# A nanobody against a DUF3892 domain: recognizing a helix and its neighbouring strands

A surface that mixes charges, exposed backbone and nonpolar side chains poses a difficult chemical problem. A binder must cover the nonpolar parts while replacing the water it strips from the polar ones. Here the surface belonged to a DUF3892 domain-containing protein from Clostridiaceae, and the binder was a nanobody, numbered sequentially along its chain. Nothing was measured in the laboratory: all structures and effects on binding were computed.

Target sequence: MKHTIVAVRKFHDGRIQSVKFKDGNVLDIDRAVDVAKAGLIDNVRVELDPTTGIEHLEPISPSGKHEKLQDFPVF

Starting nanobody: QVQLQESGGGLVQPGGSLRLSCAASGSTSSILRTGWYRQDPGKGRELVALIYFNGNLKYAGSVKGRFTISRDNAKNTVYLEMSSLKPEDTAVYYCNAATRPTITDFYDFWGQGTQVTVSS

Structure prediction before any mutation:
């Protein structure tokens, strides 16, 4: 079953702490990256930062509605 | 509940090769990913390699190009082929399986560990 991210919670410094799915469930960012890597989140892709080696989530948007996960509504 | 059994560790010279195996048993249908972490005494566990149920892979930068993770679904077994081994690869290697029965439930299971020692 695929899931859709609709909102984010951030640390004080602006880094993503957790994500909220359309069904209201909440998941911390590291676990969300795992779930996305397994192909179970339909509105993000996993991107590798080549400088740090850290994987993160980028929105998938044909229209460019959200360029960064940081642009999602905050919950 | 998932049980993991590692095998294949040992002593090898620099430049040598080893293959680690991790056999999974129990409730394996909810496994999201399986792979290896490694640990030096007094340090935290470091990711080595992961294979996701959809076939996607992840490697630590320090092992990329030298280690290969693969899976045999018929045997519920994940393999780590290690080549070009270096003394800094010396560690206890732990198999890990992450399960996700639901989107909100996340459980980690660990094997007992297998020692890999790379020494001349």

The site centred on a target helix bearing Arg31, Asp34, Val35, Lys37 and Ala38. Nearby lay Phe21, Asn25, Leu27 and Glu55 on strands, and His3 and Leu40 in loops. The nanobody met this surface with its three binding loops, CDR1, CDR2 and CDR3. Each step altered the baseline, the best design up to that point.

## CDR2 and the end of the target helix

Step 1 was N54S+F106D. Binder Asn54 had hydrogen-bonded to the backbone of target Lys37 and Ala38, while binder Phe106 rested against target Arg31. The predicted outcome for engagement of the target was a loss, and the variant could not be placed reliably. Serine may have been too short to reach the backbone, and aspartate, though opposite in charge to arginine, lacked the broad face of a ring.

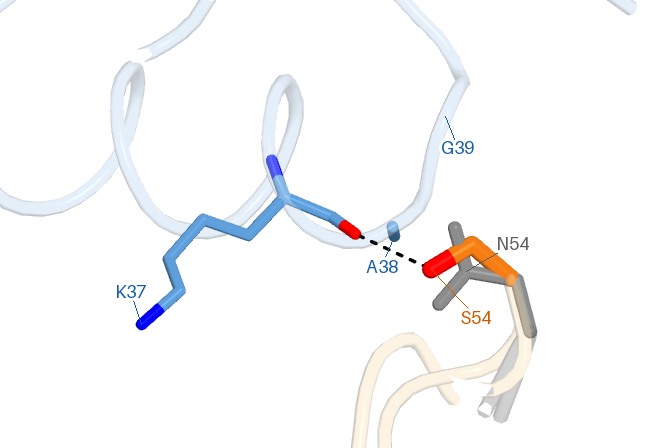
N54S near target Lys37, Ala38 and Gly39, with the old side chain gray, the new one orange and target residues blue. Here and below, any dashes link polar atoms that lie close in one sampled model; the text counts only contacts that most of the models share.

Step 2 tried Y52H+I103V. Binder Tyr52 had hydrogen-bonded to target Asp34 and lain across Asp34, Lys37 and Ala38; binder Ile103 touched target His3, Phe21, Asn25 and Val35. The pair pushed predicted binding sharply downward and left its geometry uncertain. Histidine probably could not match the reach of tyrosine's hydroxyl, although this step did not separate the two changes.

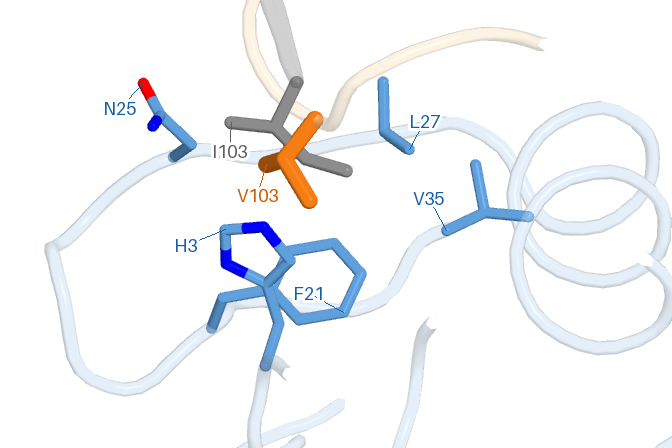
I103V beside target His3, Phe21, Asn25, Leu27 and Val35.

Step 3, R33K+N54W, altered binder Arg33, which formed a salt bridge with target Asp34, and the backbone-bonding Asn54. Engineered into the baseline, these changes greatly loosened modelled binding. No dependable complex emerged. Lysine kept the positive charge, so the likelier cause was a bulky indole replacing a compact amide.

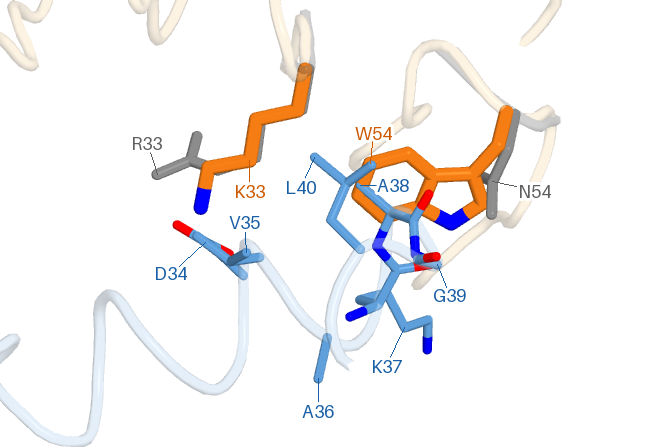
R33K+N54W laid onto the baseline's pose, around target Asp34, Lys37 and Ala38.

Step 4 introduced N54V+K58Y, changing Asn54 again along with binder Lys58, the salt-bridge partner of target Glu55. The predicted outcome was a large loss, with no trustworthy binding mode. Valine's side chain cannot form hydrogen bonds and tyrosine is uncharged, so both polar attachments were presumably compromised.

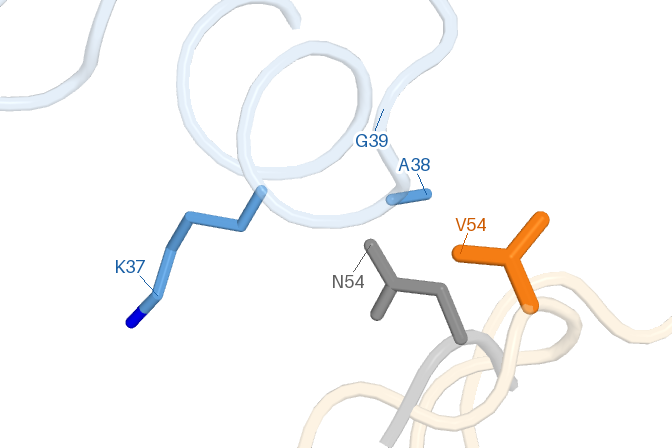
N54V next to target Lys37, Ala38 and Gly39.

Step 5 combined Y52M+T104L. Tyr52 had covered the target helix, and binder Thr104 had touched target Asn25. Computed binding fell steeply, and the nanobody's position became doubtful. Methionine offered neither a flat ring nor a hydroxyl for target Asp34, a plausible cause, while leucine's share remained unknown.

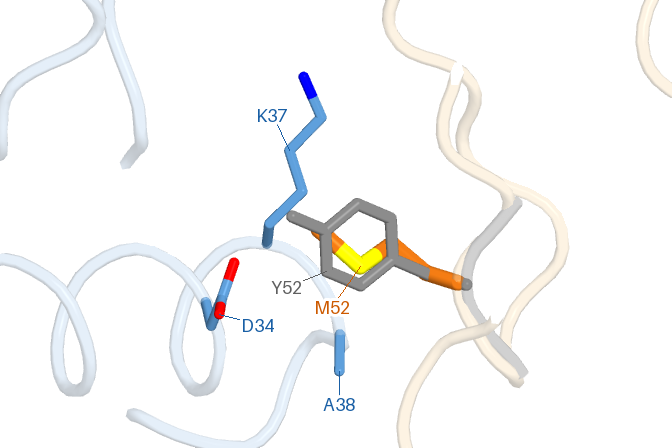
Y52M laid onto the baseline's pose, by target Asp34, Lys37 and Ala38.

Step 6 made N54M+L57Q. Like Asn54, binder Leu57 had hydrogen-bonded to target Lys37, though through its own backbone. The changes were predicted to loosen binding severely, and no convincing arrangement was found. Glutamine retained the backbone groups, so suspicion fell more on the missing amide at position 54.

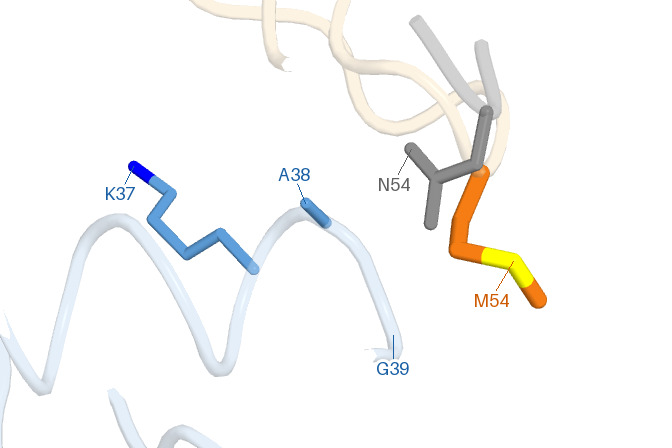
N54M facing target Lys37, Ala38 and Gly39.

## The CDR2 flanks and the CDR3 contacts

Step 7 was F53W+N56V. Binder Phe53 had made no steady target contact, whereas binder Asn56 lay against target Lys37 and hydrogen-bonded to its backbone. The modelled outcome was a loss. Trp53 gained a hydrogen bond to the target's Ala38 backbone and reached Leu40, but Val56 only grazed Lys37. The new contacts apparently did not repay the lost asparagine. Carbonyls at a helix end often lack partners within the helix, which makes amide donors well suited to them.

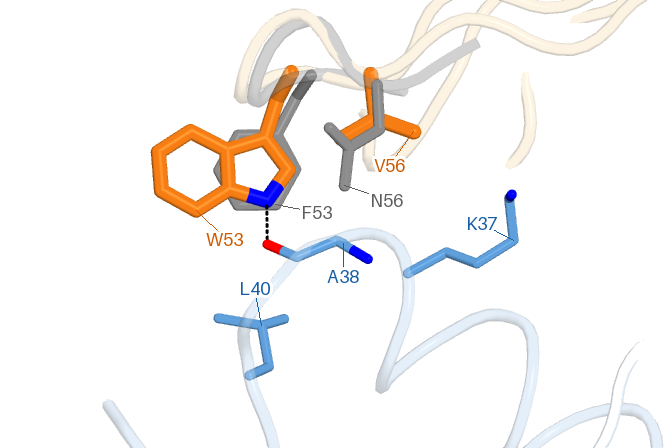
F53W+N56V with target Lys37, Ala38 and Leu40.

Step 8, R33W+N54Q, returned to the binder residues holding target Asp34 and the Lys37–Ala38 backbone. It drove predicted binding far downward, leaving no credible pose. Glutamine preserved the amide but added a methylene, which may have misplaced it. Tryptophan could also have crowded the helix.

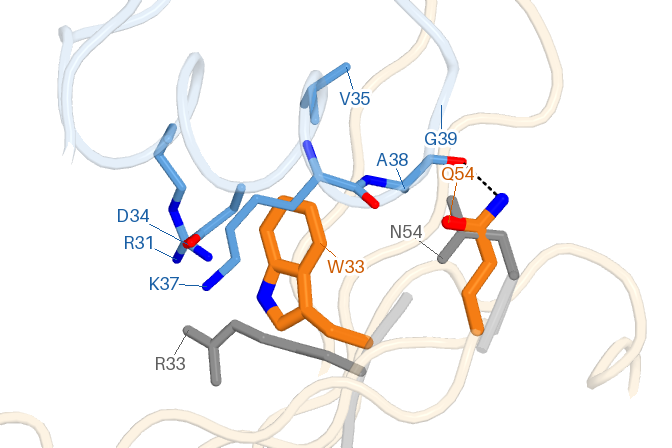
R33W+N54Q near target Arg31, Asp34, Lys37 and Ala38.

Step 9 paired F53V+I103V. Phe53 had no stable partner, and Ile103 sat among target His3, Phe21, Asn25 and Val35. The changes tightened predicted binding, and this design became the baseline. Val53 brushed target Ala38, Val103 kept its neighbours except Val35, and binder Arg100 gained a hydrogen bond to target His3. Smaller side chains may have let the loops settle, though the contacts did not clearly explain the gain. The tolerance of I103V here pointed to Y52H as the trouble in step 2.

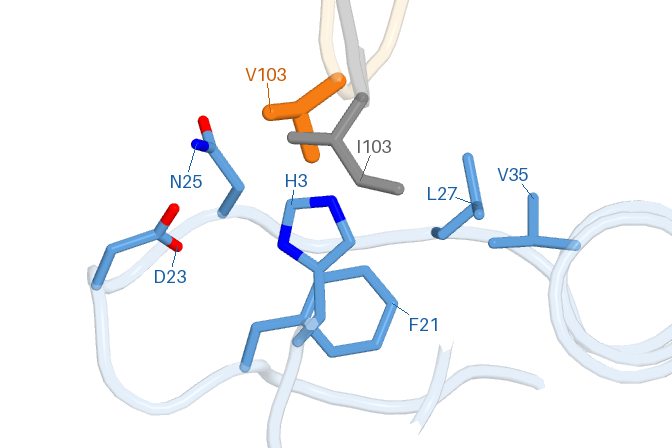
I103V among target His3, Phe21, Asn25 and Val35.

Step 10 tested Y52H+F106E. Tyr52 still bonded to target Asp34, and Phe106 now contacted target Leu27, Arg31 and Val35. The predicted outcome was a heavy loss, without a well-defined complex. Besides shortening residue 52, the pair probably put a carboxylate against nonpolar surface, where shedding water is costly.

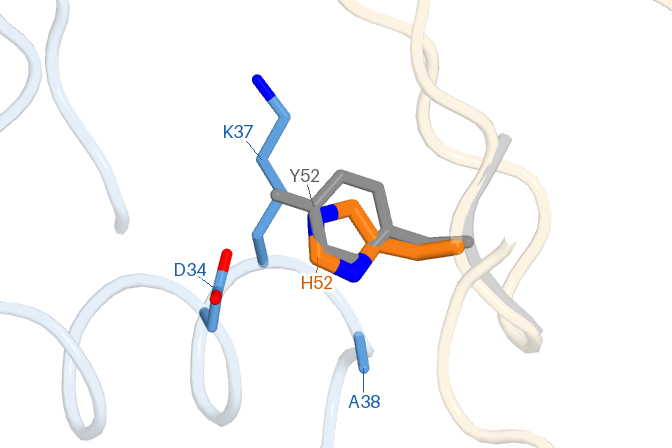
Y52H laid onto the baseline's pose, alongside target Asp34, Lys37 and Ala38.

Step 11, Y52K+F106V, replaced the same two rings on the target helix. Modelled binding dropped sharply, and the placement was unreliable. Lysine might have paired with target Asp34, but it also brought a like charge near Lys37. Neither replacement was likely to cover the helix as a ring had.

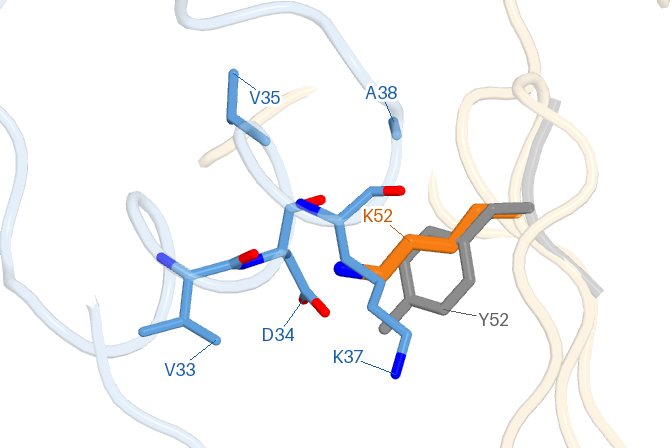
Y52K laid onto the baseline's pose, near target Asp34, Val35, Lys37 and Ala38.

Step 12 applied N54M+T104M to the binder residues meeting the target's helix-end backbone and Asn25, respectively. Predicted binding loosened greatly, and no secure pose resulted. Methionine at position 54 had also accompanied the loss in step 6, so this said little about position 104.

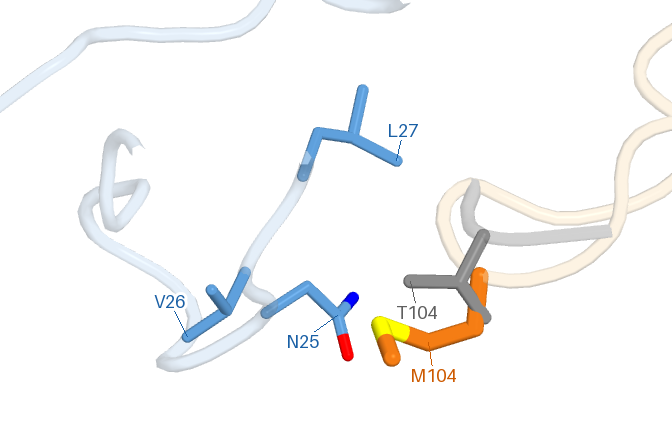
T104M beside target Asn25, Val26 and Leu27.

## The helix face and the adjoining strands

Step 13 was L32F+F106W. Binder Leu32 had touched target Asp34 and Ala38, and Phe106 spanned target Leu27, Arg31 and Val35. The computed outcome was a loss. Phe32 extended to target Val35 and Leu40, but Trp106 retained only Leu27. Binder Arg100 lost its bond to target His3, and binder Lys58 no longer nestled against target Glu55. The larger rings may have shifted the fit across the interface.

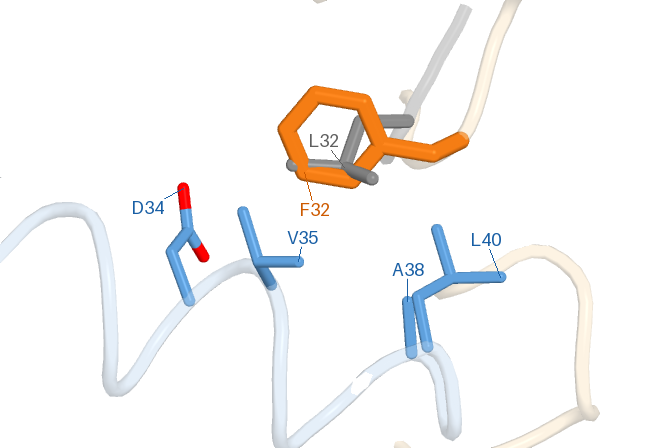
L32F against target Asp34, Val35, Ala38 and Leu40.

Step 14 introduced R100M+T104F. Arg100 had bonded to target His3 and touched Val35, while Thr104 met only target Asn25. The pair pushed predicted binding upward and was carried forward. Phe104 spread over target His3, Phe21, Asn25, Leu27 and Val35, whereas Met100 just skimmed target Leu40. Binder Leu57 regained its backbone bond to target Lys37. In exchange, Val103 left target Phe21 and Asn25, and Leu32 left Asp34. A ring filling the largely nonpolar patch between helix and strands was the likeliest benefit, although its effect was not isolated.

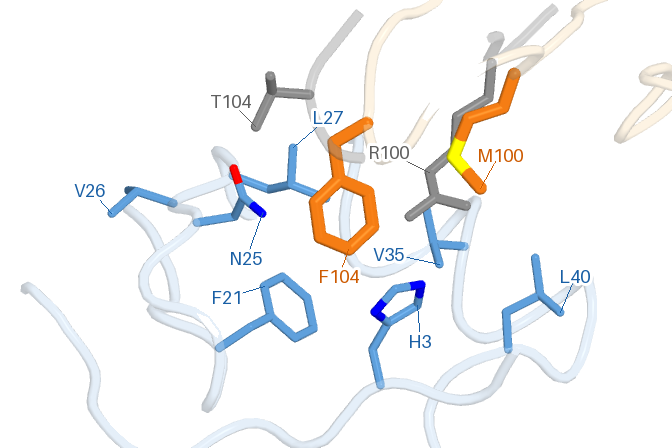
R100M+T104F around target His3, Phe21, Asn25, Leu27, Val35 and Leu40.

Step 15 tried V103L+F106V. Val103 now touched only target His3, and Phe106 still covered target Leu27, Arg31 and Val35. The changes markedly loosened modelled binding. Leu103 kept His3, but Val106 held only Arg31, and binder Phe104 lost target His3 and Val35. The neighbouring phenylalanines may have worked as a unit, so that shrinking one unsettled the other; the larger residue 103 could also have displaced Phe104.

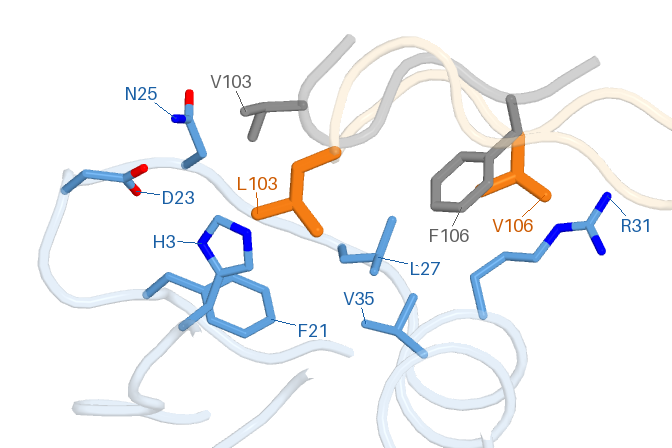
V103L+F106V with target His3, Phe21, Leu27, Arg31 and Val35.

Step 16 made R33H+A98L. Binder Arg33 formed its salt bridge with target Asp34 but also lay near the like charge of target Arg31; binder Ala98 had no steady contact. The predicted outcome was an improvement, giving a new baseline. His33 hydrogen-bonded to target Asp34 and Leu98 leaned on target Arg31, while a salt bridge between binder Asp108 and that arginine disappeared. Relief of repulsion and added nonpolar contact may together have outweighed the lost ion pairs.

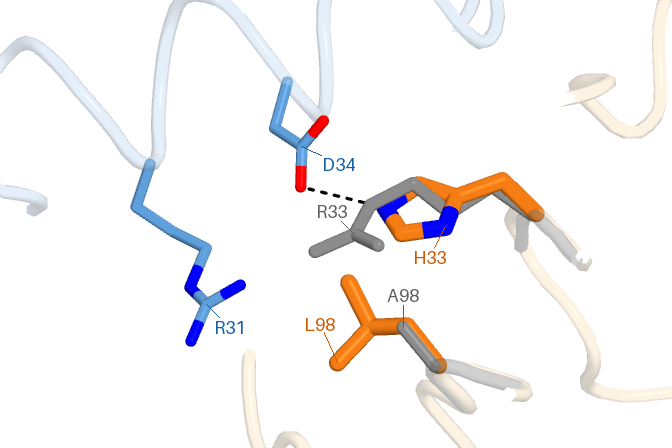
R33H+A98L beside target Arg31 and Asp34.

Step 17 combined Y52L+V53T. Tyr52 remained on target Asp34, Lys37 and Ala38, with Val53 at the fringe of Ala38. Predicted binding moved steeply downward, and the complex was poorly defined. Threonine resembles valine in shape, so losing tyrosine's ring and hydroxyl seemed the greater injury.

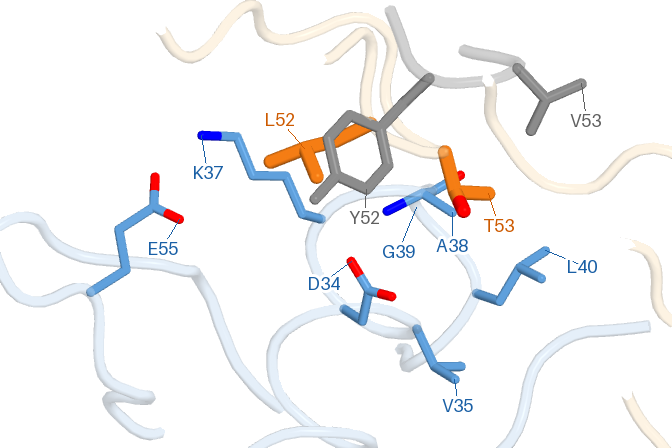
Y52L+V53T laid onto the baseline's pose, near target Asp34, Lys37, Ala38 and Leu40.

Step 18, L98D+F106L, changed two binder residues resting on target Arg31, with Phe106 also reaching Leu27 and Val35. Computed binding weakened greatly, and no pose could be trusted. As in step 1, an acid offered to this arginine brought no rescue, suggesting that close nonpolar fit mattered more than opposite charge.

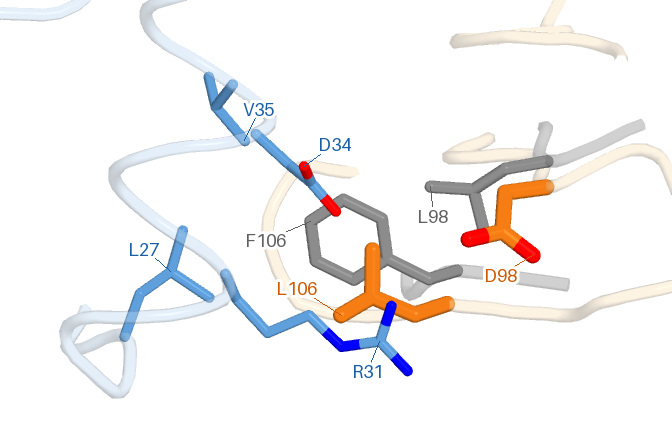
L98D+F106L around target Leu27, Arg31, Asp34 and Val35.

Step 19 was Y52L+V103P, altering the tyrosine bonded to target Asp34 and the valine against target His3. The predicted outcome was a large loss, with the binding mode unresolved. Leucine could not supply the hydrogen bond, and proline may additionally have distorted CDR3.

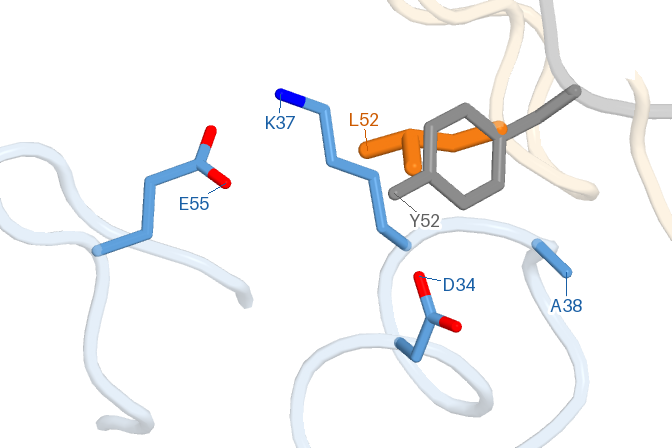
Y52L laid onto the baseline's pose, by target Asp34, Lys37, Ala38 and Glu55.

## The whole interface

The best design came from step 16 and carried R33H+F53V+A98L+R100M+I103V+T104F. It was predicted to bind far better than the starting nanobody, with a confidently modelled interface.

Final nanobody: QVQLQESGGGLVQPGGSLRLSCAASGSTSSILHTGWYRQDPGKGRELVALIYVNGNLKYAGSVKGRFTISRDNAKNTVYLEMSSLKPEDTAVYYCNALTMPTVFDFYDFWGQGTQVTVSS

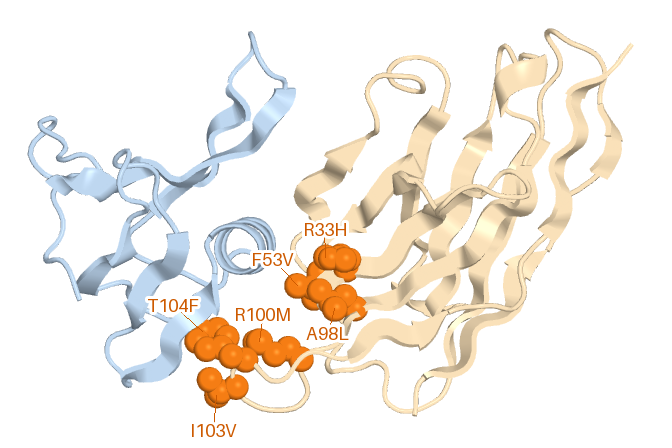
The final complex, with the target pale blue, the binder pale orange and side chains differing from the start as orange spheres.

Because changes always came in pairs, the lessons for single positions were inferences. At the target's helix end, the predictions favored precise polar chemistry: binder Tyr52 covering the helix and bonding to target Asp34, and Asn54 and Asn56 meeting the exposed target backbone. Every variant that replaced one of these fared worse. Binder Leu57 and Lys58 supported this edge by holding target Lys37 and Glu55.

Between helix and strands, the predictions favored phenylalanines at binder positions 104 and 106, both covering target Leu27 and Val35, with compact valines at 103 and, in CDR2, at 53. Near target Arg31, they favored a nonpolar side chain at 98 and a histidine at 33 that bonded to target Asp34 without needing a positive charge. They argued against acids at 98 or 106, any smaller or larger substitute tried for Phe106, and giving up the CDR2 hydrogen bonds for extra nonpolar contact.